Designing an antibody Fv against a restriction endonuclease

The target is a restriction endonuclease from unclassified Eubacteriales.

Target sequence: MDGREFERFCAMLLQKNGFTKVQLTQASGDQGVDILAEKGGVQYAIQCKCYSSDLGNTPVQEVNAGRMIYGRHVGVVMTNRYFTRGAKEAAAQTNVLLWDRDTMKDFMRNI

Starting Fv, numbered sequentially along each chain: VH: QVQLQHSGGGLEQPGGSLRISCAASGFTLDSGYMSWVRQAPGKGLQWVSTISLRLNVIHYADSVRGRFTVSRDTSKNMVYLQMNSLRVEDTALYYCVKDERGLLFWGQGTLVTVSS VL: DIQMTQSPATLSVSPGETVTLSCRASQSIFYNLAWYRHKAGQAPMILVSGAVNRASGAPARFSGSGYGTEFTLTITSLQSEDFAVYYCLQDLSAKLTFGQGTKVEVK

This is the structural model for those sequences.
């Protein structure tokens, strides 16, 4: 299955929820970032993970590095699953937000 | 440990009204999603409505929109389905369903019968 | 809305057989699919969540597979309690949609 399919779906959700300048990066997972977006003056670097199991801390570390490379204010891991305690602890020590399955379903309300 | 207890239900005439309830225990109704799902005699499962408990946003199936209303009482940990302008085709076993982190917990169901 | 289509509608089999049930979504739902067994007079029992994750409490003979638009539930060594109706549902959106069901009945 094309990994870009989930990333395009996430980009569409962001557009429907008031994010602007929504752009897919040149290659999936480039520098740990799949989507660049803005909302309310805040610049986001977003990694999308479509997994069959919960996410650990690795995507958090990847997107944090990627947000710095792309010069963004906040990193995000966006997923169809949930985050482990380790992922939540890693995010709490960085400028990374965790958008899990429930967050994605909430974004779906505007579609 | 999530448990869902139904109450209400019974026999009503077409055009009538009925309220059914679902009491939750083992969690508070402040996050996740609660749905009503029904099964008419001899038919499959049919989605009726969903409330986002964090956002208090409610979605309805086309067949019930404008006739059914979902509400909740957080202090009693209850979700209600107010069914107005009942039709014979609303006859079904009604389940409340709690989405807790992607696991759907089902109540035992309550029967609503609409006939003249 | 996302439509779910199950096949076959009815499956006549003997105890001990291995069966495979199919579910198709009208658009990609990624891994956001669940399988339920529904016996008359009982609440539906979850078997698989996230398309591939056997639920706690579900017998080991149940397994799910698939991604995107095509999904299967496999039951190995079918037991007497497995003669029931099976539903798939998508939970990508808050508007849950169900397949029409597959009835598994004794031959």
């Amino acid at each position: 299955m094309d990994g870009r399919e989930f990333e395009r779906f996430c980009a569409m959700l962001l557009q429907k929820n008031g994010f602007t300048k929504v752009q897919l990066t040149q290659a999936s997972g480039d520098q740990g970032v799949d989507i660049l977006a803005e909302k309310g003056g805040v610049q986001y670097a977003i990694q999308c993970k479509c997994y069959s199991s919960d996410l650990g801390n690795t995507p958090v570390q990847e997107v944090n590095a990627g947000r710095m490379i792309y010069g963004r204010h906040v990193g995000v891991v966006m997923t169809n699953r949930y985050f482990t305690r380790g992922a939540k602890e890693a995010a709490a020590q960085t400028n990374v937000l965790l958008w899990d399955r429930d967050t994605m379903k909430d974004f779906m309300r505007n579609i | 440990q999530v448990q869902l207890q139904h109450s209400g239900g019974g026999l009503e005439q077409p055009g009538g009204s009925l309220r059914i309830s679902c009491a939750a225990s083992g969690f508070t109704l402040d996050s996740g999603y609660m749905s009503w799902v029904r099964q008419a005699p001899g038919k499959g499962l049919q989605w009726v409505s969903t409330i986002s408990l964090r956002l208090n946003v409610i979605h309805y199936a086309d067949s019930v929109r404008g006739r059914f209303t979902v509400s909740r009482d957080t202090s009693k940990n209850m979700v209600y389905l107010q069914m107005n302008s009942l039709r014979v085709e609303d006859t079904a076993l009604y389940y409340c369903v709690k989405d807790e982190r992607g696991l759907l917990f089902w109540g035992q169901g309550t029967l609503v019968t609409v006939s003249s | 809305d996302i439509q779910m289509t199950q096949s076959p509608a009815t499956l006549s089999v003997s105890p001990g057989e291995t069966v495979t049930l199919s579910c198709r979504a009208s658009q990609s739902i990624f891994y956001n699919l669940a399988w339920y067994r529904h016996k008359a007079g009982q609440a539906p029992m979850i078997l698989v969540s996230g398309a591939v994750n056997r639920a706690s409490g579900a017998p080991a003979r149940f397994s799910g597979s698939g991604y995107g638009t095509e999904f299967t539930l496999t039951i190995t060594s079918l037991q007497s309690e497995d003669f029931a109706v099976y539903y798939c549902l998508q939970d990508l959106s808050a508007k849950l949609t169900f397949g029409q069901g597959t009835k598994v009945e004794v031959k």

The structures and binding outcomes described here are all computed predictions, with no laboratory measurements behind them.

Step 1. What does heavy-chain Val57Asp, in CDR-H2, do?

Prediction: It is expected to make little difference, so valine stays. Val57 rests against target Arg109, and aspartate turns that contact into a salt bridge. The charges are complementary, but the cost of drawing them out of water may cancel the gain.

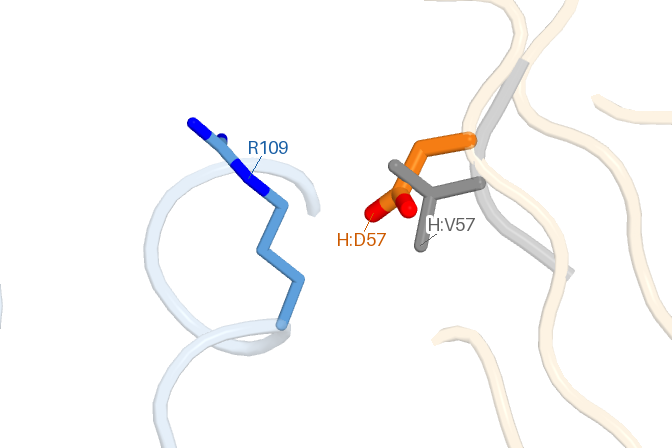
Heavy-chain Val57Asp is shown with the old side chain in gray, the new one in orange and target Arg109 in blue. Throughout, dashed lines are the polar contacts of just the one model drawn; the description keeps to bonds found in a majority of the models.

Step 2. How does heavy-chain Arg101Lys, in CDR-H3, fare?

Prediction: It performs about the same in silico and is not kept. Either side chain lies against target Tyr82 and holds a positive charge near target Lys88, so any repulsion there probably persists. Light-chain Asp91 gains a backbone hydrogen bond to the target's own Arg101, without evident benefit.

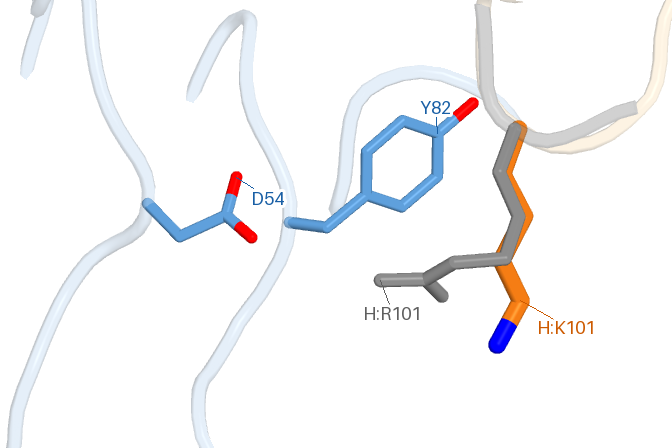
Heavy-chain Arg101Lys appears with target Asp54 and Tyr82.

Step 3. What follows from heavy-chain Tyr33His in CDR-H1 together with light-chain Leu92Asn in CDR-L3?

Prediction: The pair is expected to hurt and is dropped. Histidine retains the tyrosine's contacts with target Asp102 and Lys105 and its hydrogen bond to Asp106, but loses the bond to the Asp102 backbone. Leu92 sits against target Phe9, whereas polar asparagine only grazes Phe9, Lys105 and Met108. Losing hydrophobic packing is a plausible cost, though the two effects cannot be separated.

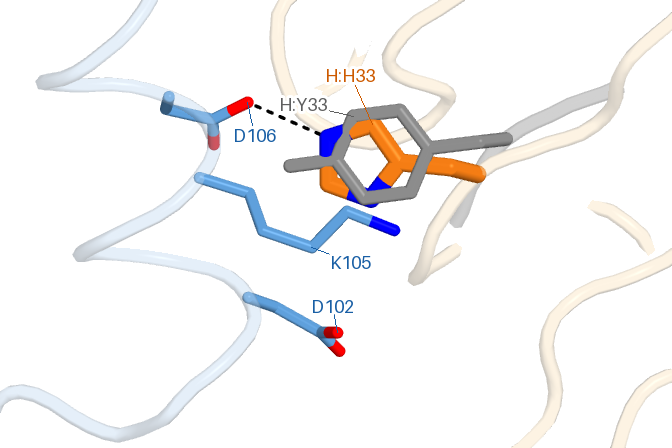
Heavy-chain Tyr33His is shown with target Asp102, Lys105 and Asp106.

Step 4. What about light-chain Tyr31Leu in CDR-L1 with Asn53Pro in CDR-L2?

Prediction: This variant is a poorer predicted binder and is set aside. Tyr31 spans target Cys50, Tyr51 and Ser52, but the smaller leucine does not reach Ser52. Proline touches that serine but cannot reproduce the asparagine's hydrogen bond to its backbone. Elsewhere, heavy-chain Asp99 loses its salt bridge to target Lys105, and light-chain Tyr67 leaves target Cys50. New hydrogen bonds to target Asn80 and Ser52 apparently do not compensate.

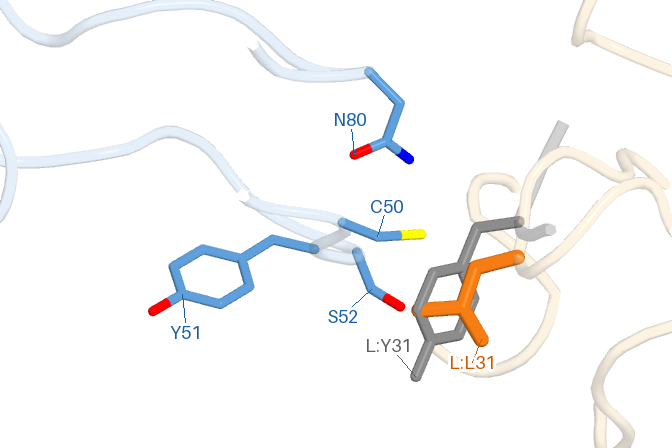
Light-chain Tyr31Leu is drawn with target Cys50, Tyr51, Ser52 and Asn80.

Step 5. How do light-chain Phe30Tyr and Tyr31Arg, neighbors in CDR-L1, affect the design?

Prediction: By the model, they make it far less likely to bind, and neither is kept. Phe30 nestles against target Glu5, Phe6, Phe9 and Cys50; with an added hydroxyl, the ring keeps only Glu5 and Phe9. Arginine merely brushes target Cys50, Tyr51 and Asn80, and light-chain Tyr67 shifts from target Cys50 to Glu5. This largely nonpolar patch seems to suit the original rings better than the more polar pair.

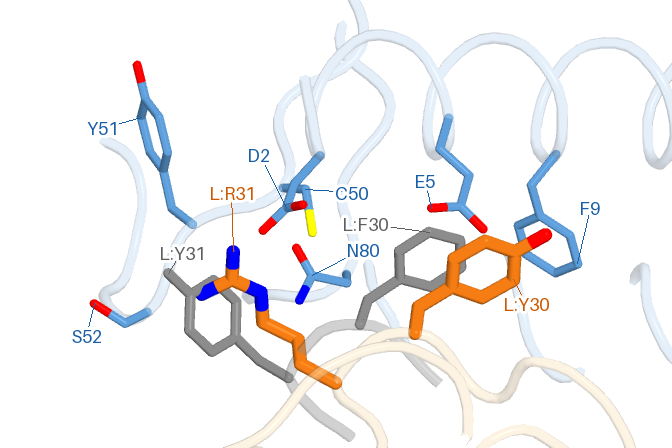
Light-chain Phe30Tyr and Tyr31Arg appear among target Asp2, Glu5, Phe9, Cys50, Tyr51, Ser52 and Asn80.

Step 6. What happens with heavy-chain Arg101Ala in CDR-H3 and light-chain Asp91Trp in CDR-L3?

Prediction: The variant underperforms severely in silico and is discarded. Alanine removes the side chain that lay against target Tyr82, and tryptophan removes the charge that paired with target Arg101. The model cannot place this Fv reliably, so its new contacts are unknown, and either substitution could be responsible.

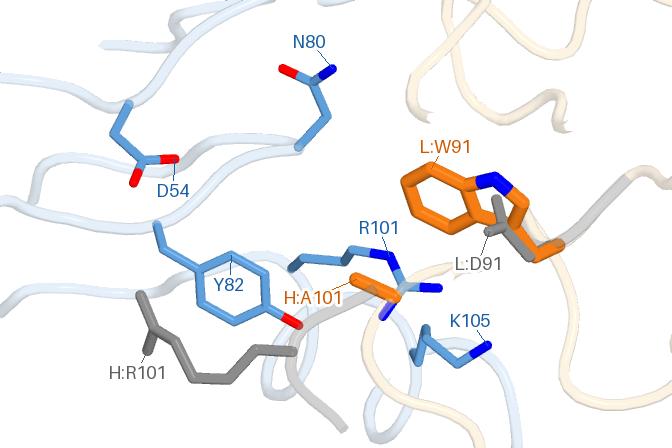
Heavy-chain Arg101Ala and light-chain Asp91Trp are laid onto the earlier pose, with target Asp54, Asn80, Tyr82, Arg101 and Lys105.

Step 7. What is the effect of light-chain Ala94Leu, in CDR-L3?

Prediction: It is expected to help, and the variant becomes the best design so far. Alanine scarcely reaches target Lys105, while leucine lies against both Lys105 and Arg109. These charged residues have long hydrocarbon stems, which probably offer leucine a nonpolar surface. Heavy-chain Tyr33 also gains packing against target Asp106, although heavy-chain Asp99 loses its salt bridge to target Lys105.

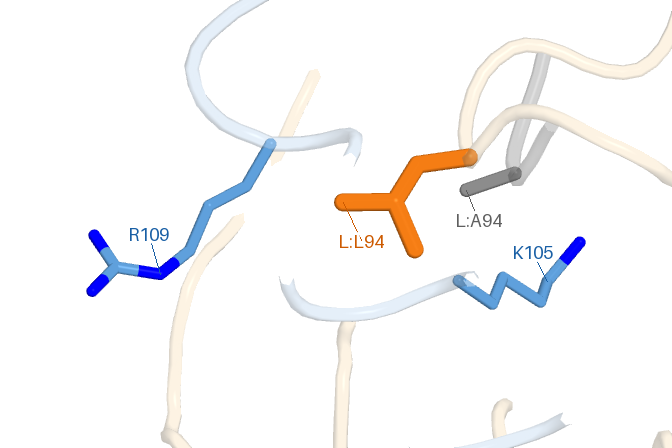
Light-chain Ala94Leu is shown with target Lys105 and Arg109.

Step 8. What comes of adding heavy-chain Tyr33Phe in CDR-H1 and light-chain Asn32Gln in CDR-L1?

Prediction: The result is a better predicted binder, and both join Leu94 in the best design so far. Phenylalanine gives up the hydrogen bonds to target Asp102 and Asp106 but still contacts both, along with Lys105. Asparagine hardly meets target Asn80, whereas the longer glutamine hydrogen-bonds to its backbone and side chain. At target Lys105, the heavy-chain Asp99 salt bridge returns and a backbone hydrogen bond from light-chain Ser93 disappears. Neither substitution can be credited alone.

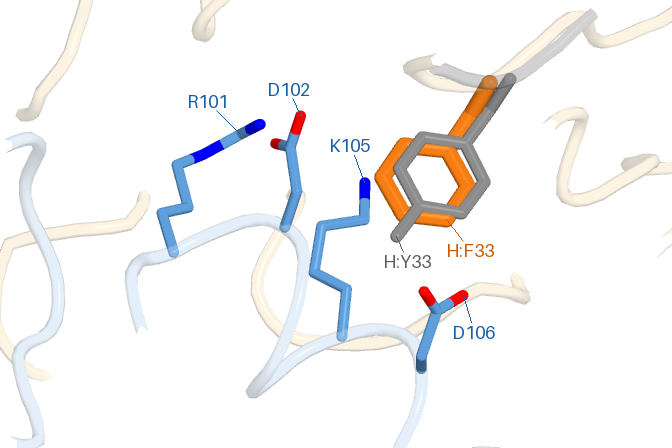
Heavy-chain Tyr33Phe appears with target Arg101, Asp102, Lys105 and Asp106.

Step 9. How does light-chain Gly50Tyr in CDR-L2 fare alongside Leu94Gln in CDR-L3?

Prediction: The pair underperforms the best design so far in silico and is dropped. Glycine has no stable target contact, while tyrosine reaches target Arg81 and Arg101. Glutamine stays against target Lys105 and hydrogen-bonds to its backbone and to Asp106, but loses the leucine's contact with Arg109. The added contacts do not account for the decline; lost nonpolar packing or strain from replacing a flexible glycine might.

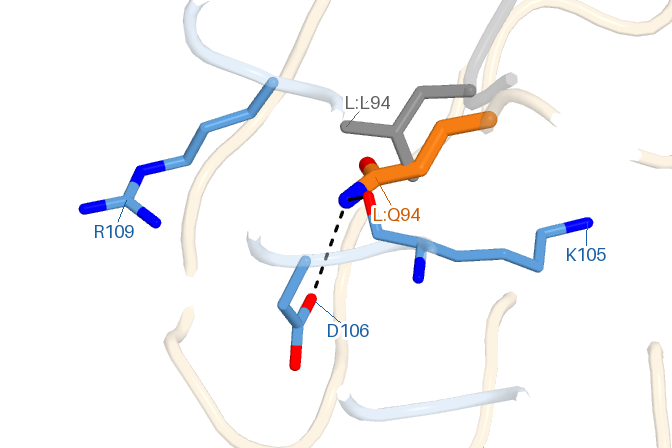
Light-chain Leu94Gln is drawn with target Lys105, Asp106 and Arg109.

Step 10. What does light-chain Asn53Gln, in CDR-L2, do?

Prediction: The design is about as likely to bind, by the model, so asparagine remains. Glutamine preserves the hydrogen bond to the target Ser52 backbone and adds one to target Arg81. That bond may simply replace one made with water.

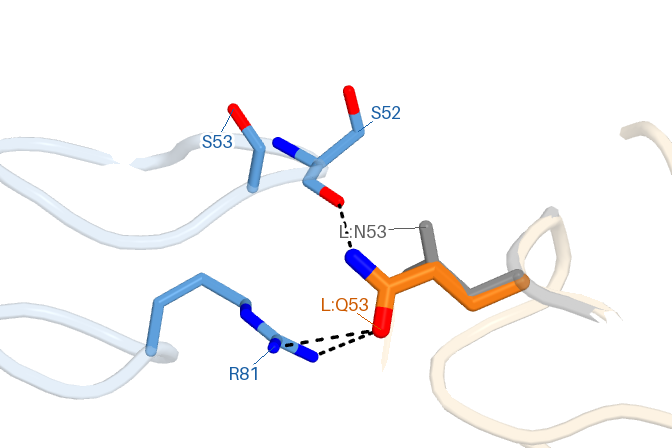
Light-chain Asn53Gln is shown with target Ser52, Ser53 and Arg81.

Step 11. What about heavy-chain Gly32Arg in CDR-H1 with Ser52Asn in CDR-H2?

Prediction: Together they are expected neither to help nor to hurt, and are not adopted. Glycine only skims target Asp102, while arginine lies against Asp102 and Asp106, hydrogen-bonding to the backbone of the first and forming a salt bridge with the second. Asparagine keeps the serine's hydrogen bond to target Asp106. Heavy-chain Phe33 loses contact with that aspartate, so the changes may just redistribute interactions around an already well-engaged residue.

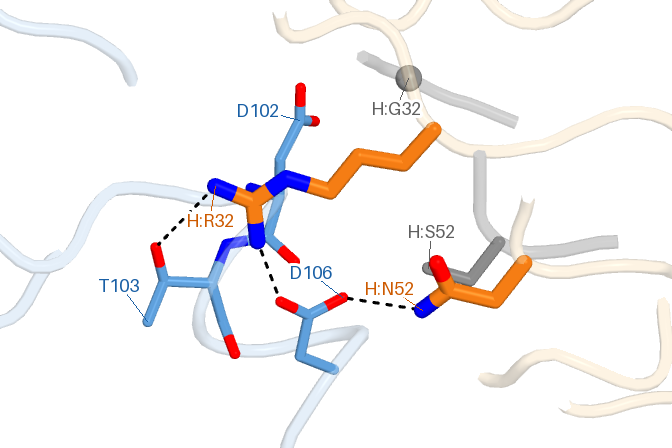
Heavy-chain Gly32Arg and Ser52Asn appear with target Asp102, Thr103 and Asp106.

Step 12. How does the design respond to heavy-chain Leu55Tyr, in CDR-H2?

Prediction: It is a comparable predicted binder, and leucine stays. Both side chains rest against target Asp106 and Arg109, suggesting that the larger ring finds nothing extra to engage.

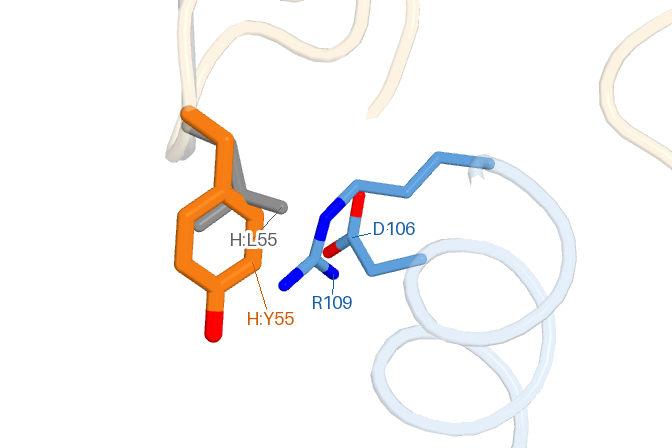
Heavy-chain Leu55Tyr is drawn with target Asp106 and Arg109.

Step 13. What does light-chain Asp91Trp, in CDR-L3, do on its own?

Prediction: It is expected to hurt greatly and is rejected. Aspartate makes a salt bridge with target Arg101 and a backbone hydrogen bond to target Lys105; with tryptophan, the model finds no dependable arrangement of the complex. Lost charge, added bulk or both may be the cause. This substitution could also be enough to explain step 6, which leaves the effect of heavy-chain Arg101Ala unknown.

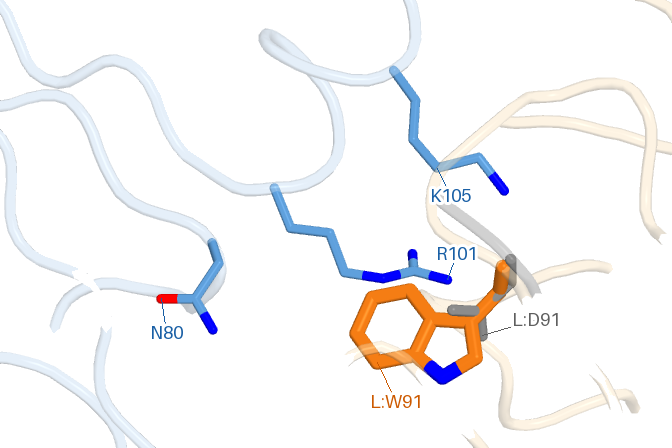
Light-chain Asp91Trp is laid onto the earlier pose, beside target Asn80, Arg101 and Lys105.

Step 14. What happens with light-chain Gln32Asn in CDR-L1 and Asp91Tyr in CDR-L3?

Prediction: The variant is a far poorer predicted binder and is not kept. It shortens the side chain that bonded to target Asn80 and removes the charge facing target Arg101. Its placement is too uncertain to assign new contacts. By analogy with step 13, the bulky neutral ring at position 91 is the likelier cause.

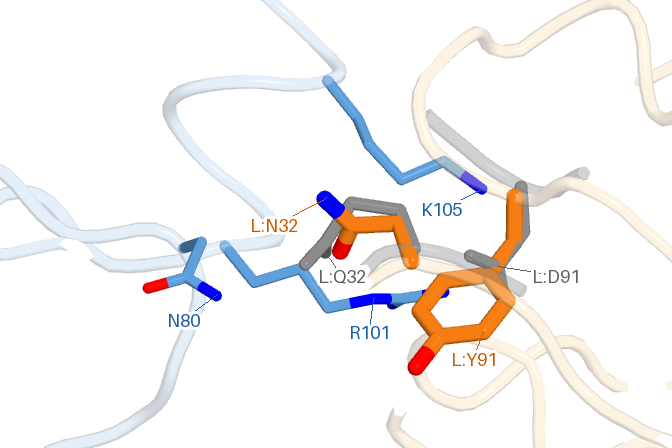
Light-chain Gln32Asn and Asp91Tyr are laid onto the earlier pose, with target Asn80, Arg101 and Lys105.

Step 15. What is the effect of heavy-chain His59Gln, in CDR-H2?

Prediction: The variant roughly matches the best design so far in silico, and histidine is retained. Packing against target Arg109 gives way to a hydrogen bond with its backbone, while light-chain Asp91 loses its backbone bond to target Lys105. The exchange appears to be even.

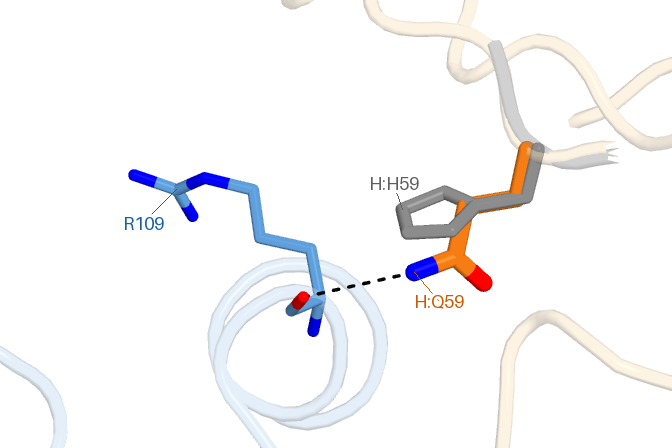
Heavy-chain His59Gln is shown with target Arg109.

Step 16. How does heavy-chain Leu104Gly in CDR-H3 fare with light-chain Gln32Asn in CDR-L1?

Prediction: Binding is about equally likely, by the model, and neither is carried forward. Position 104 makes no consistent target contact before or after. Asparagine loses the glutamine's hydrogen bonds to target Asn80 and only brushes target Arg101. Those bonds therefore look dispensable, although gains elsewhere, such as heavy-chain Val57 meeting target Arg109, could mask a cost.

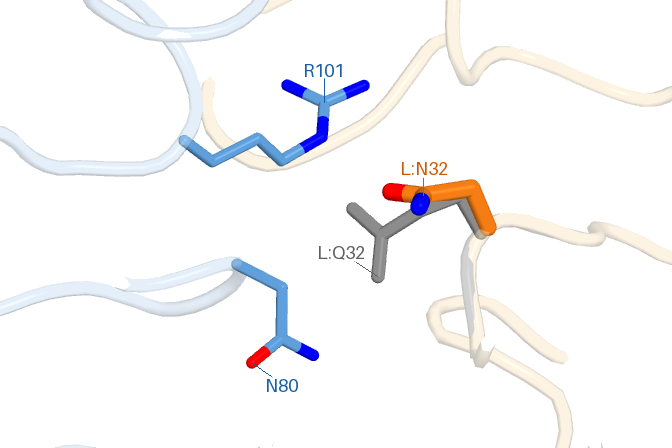
Light-chain Gln32Asn appears with target Asn80 and Arg101.

The best design overall comes from step 8 and carries heavy-chain Tyr33Phe with light-chain Asn32Gln and Ala94Leu. It is a far better predicted binder than the starting Fv, and its interface is modelled with confidence.

Its sequence: VH: QVQLQHSGGGLEQPGGSLRISCAASGFTLDSGFMSWVRQAPGKGLQWVSTISLRLNVIHYADSVRGRFTVSRDTSKNMVYLQMNSLRVEDTALYYCVKDERGLLFWGQGTLVTVSS VL: DIQMTQSPATLSVSPGETVTLSCRASQSIFYQLAWYRHKAGQAPMILVSGAVNRASGAPARFSGSGYGTEFTLTITSLQSEDFAVYYCLQDLSLKLTFGQGTKVEVK

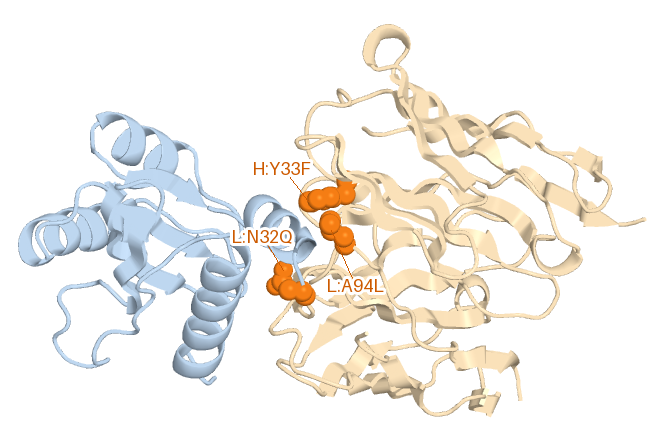
The whole final complex shows the target in pale blue, the binder in pale orange and the side chains that differ from the start as orange spheres.

Against this target, the predictions most clearly favor a small, acidic side chain at light-chain 91, where aspartate joins heavy-chain Asp99 in pairing with target Arg101. They also favor hydrophobic leucine at light-chain 94, along target Lys105 and Arg109. Evidence from paired substitutions supports keeping light-chain Phe30 and Tyr31 over the target patch around Phe6, Phe9, Cys50 and Tyr51, with light-chain Leu92 against target Phe9. Aromatic heavy-chain Phe33, beside target Asp102 and Asp106, is favored in combination with polar light-chain Gln32.

Heavy-chain 55, 57 and 59 and light-chain 53 tolerate the single substitutions tried, and an extra salt bridge or hydrogen bond is no guarantee of better predicted binding. Above all, the predictions argue against a bulky aromatic at light-chain 91 and against replacing the rings at light-chain 30 and 31 with a more polar, positively charged pair.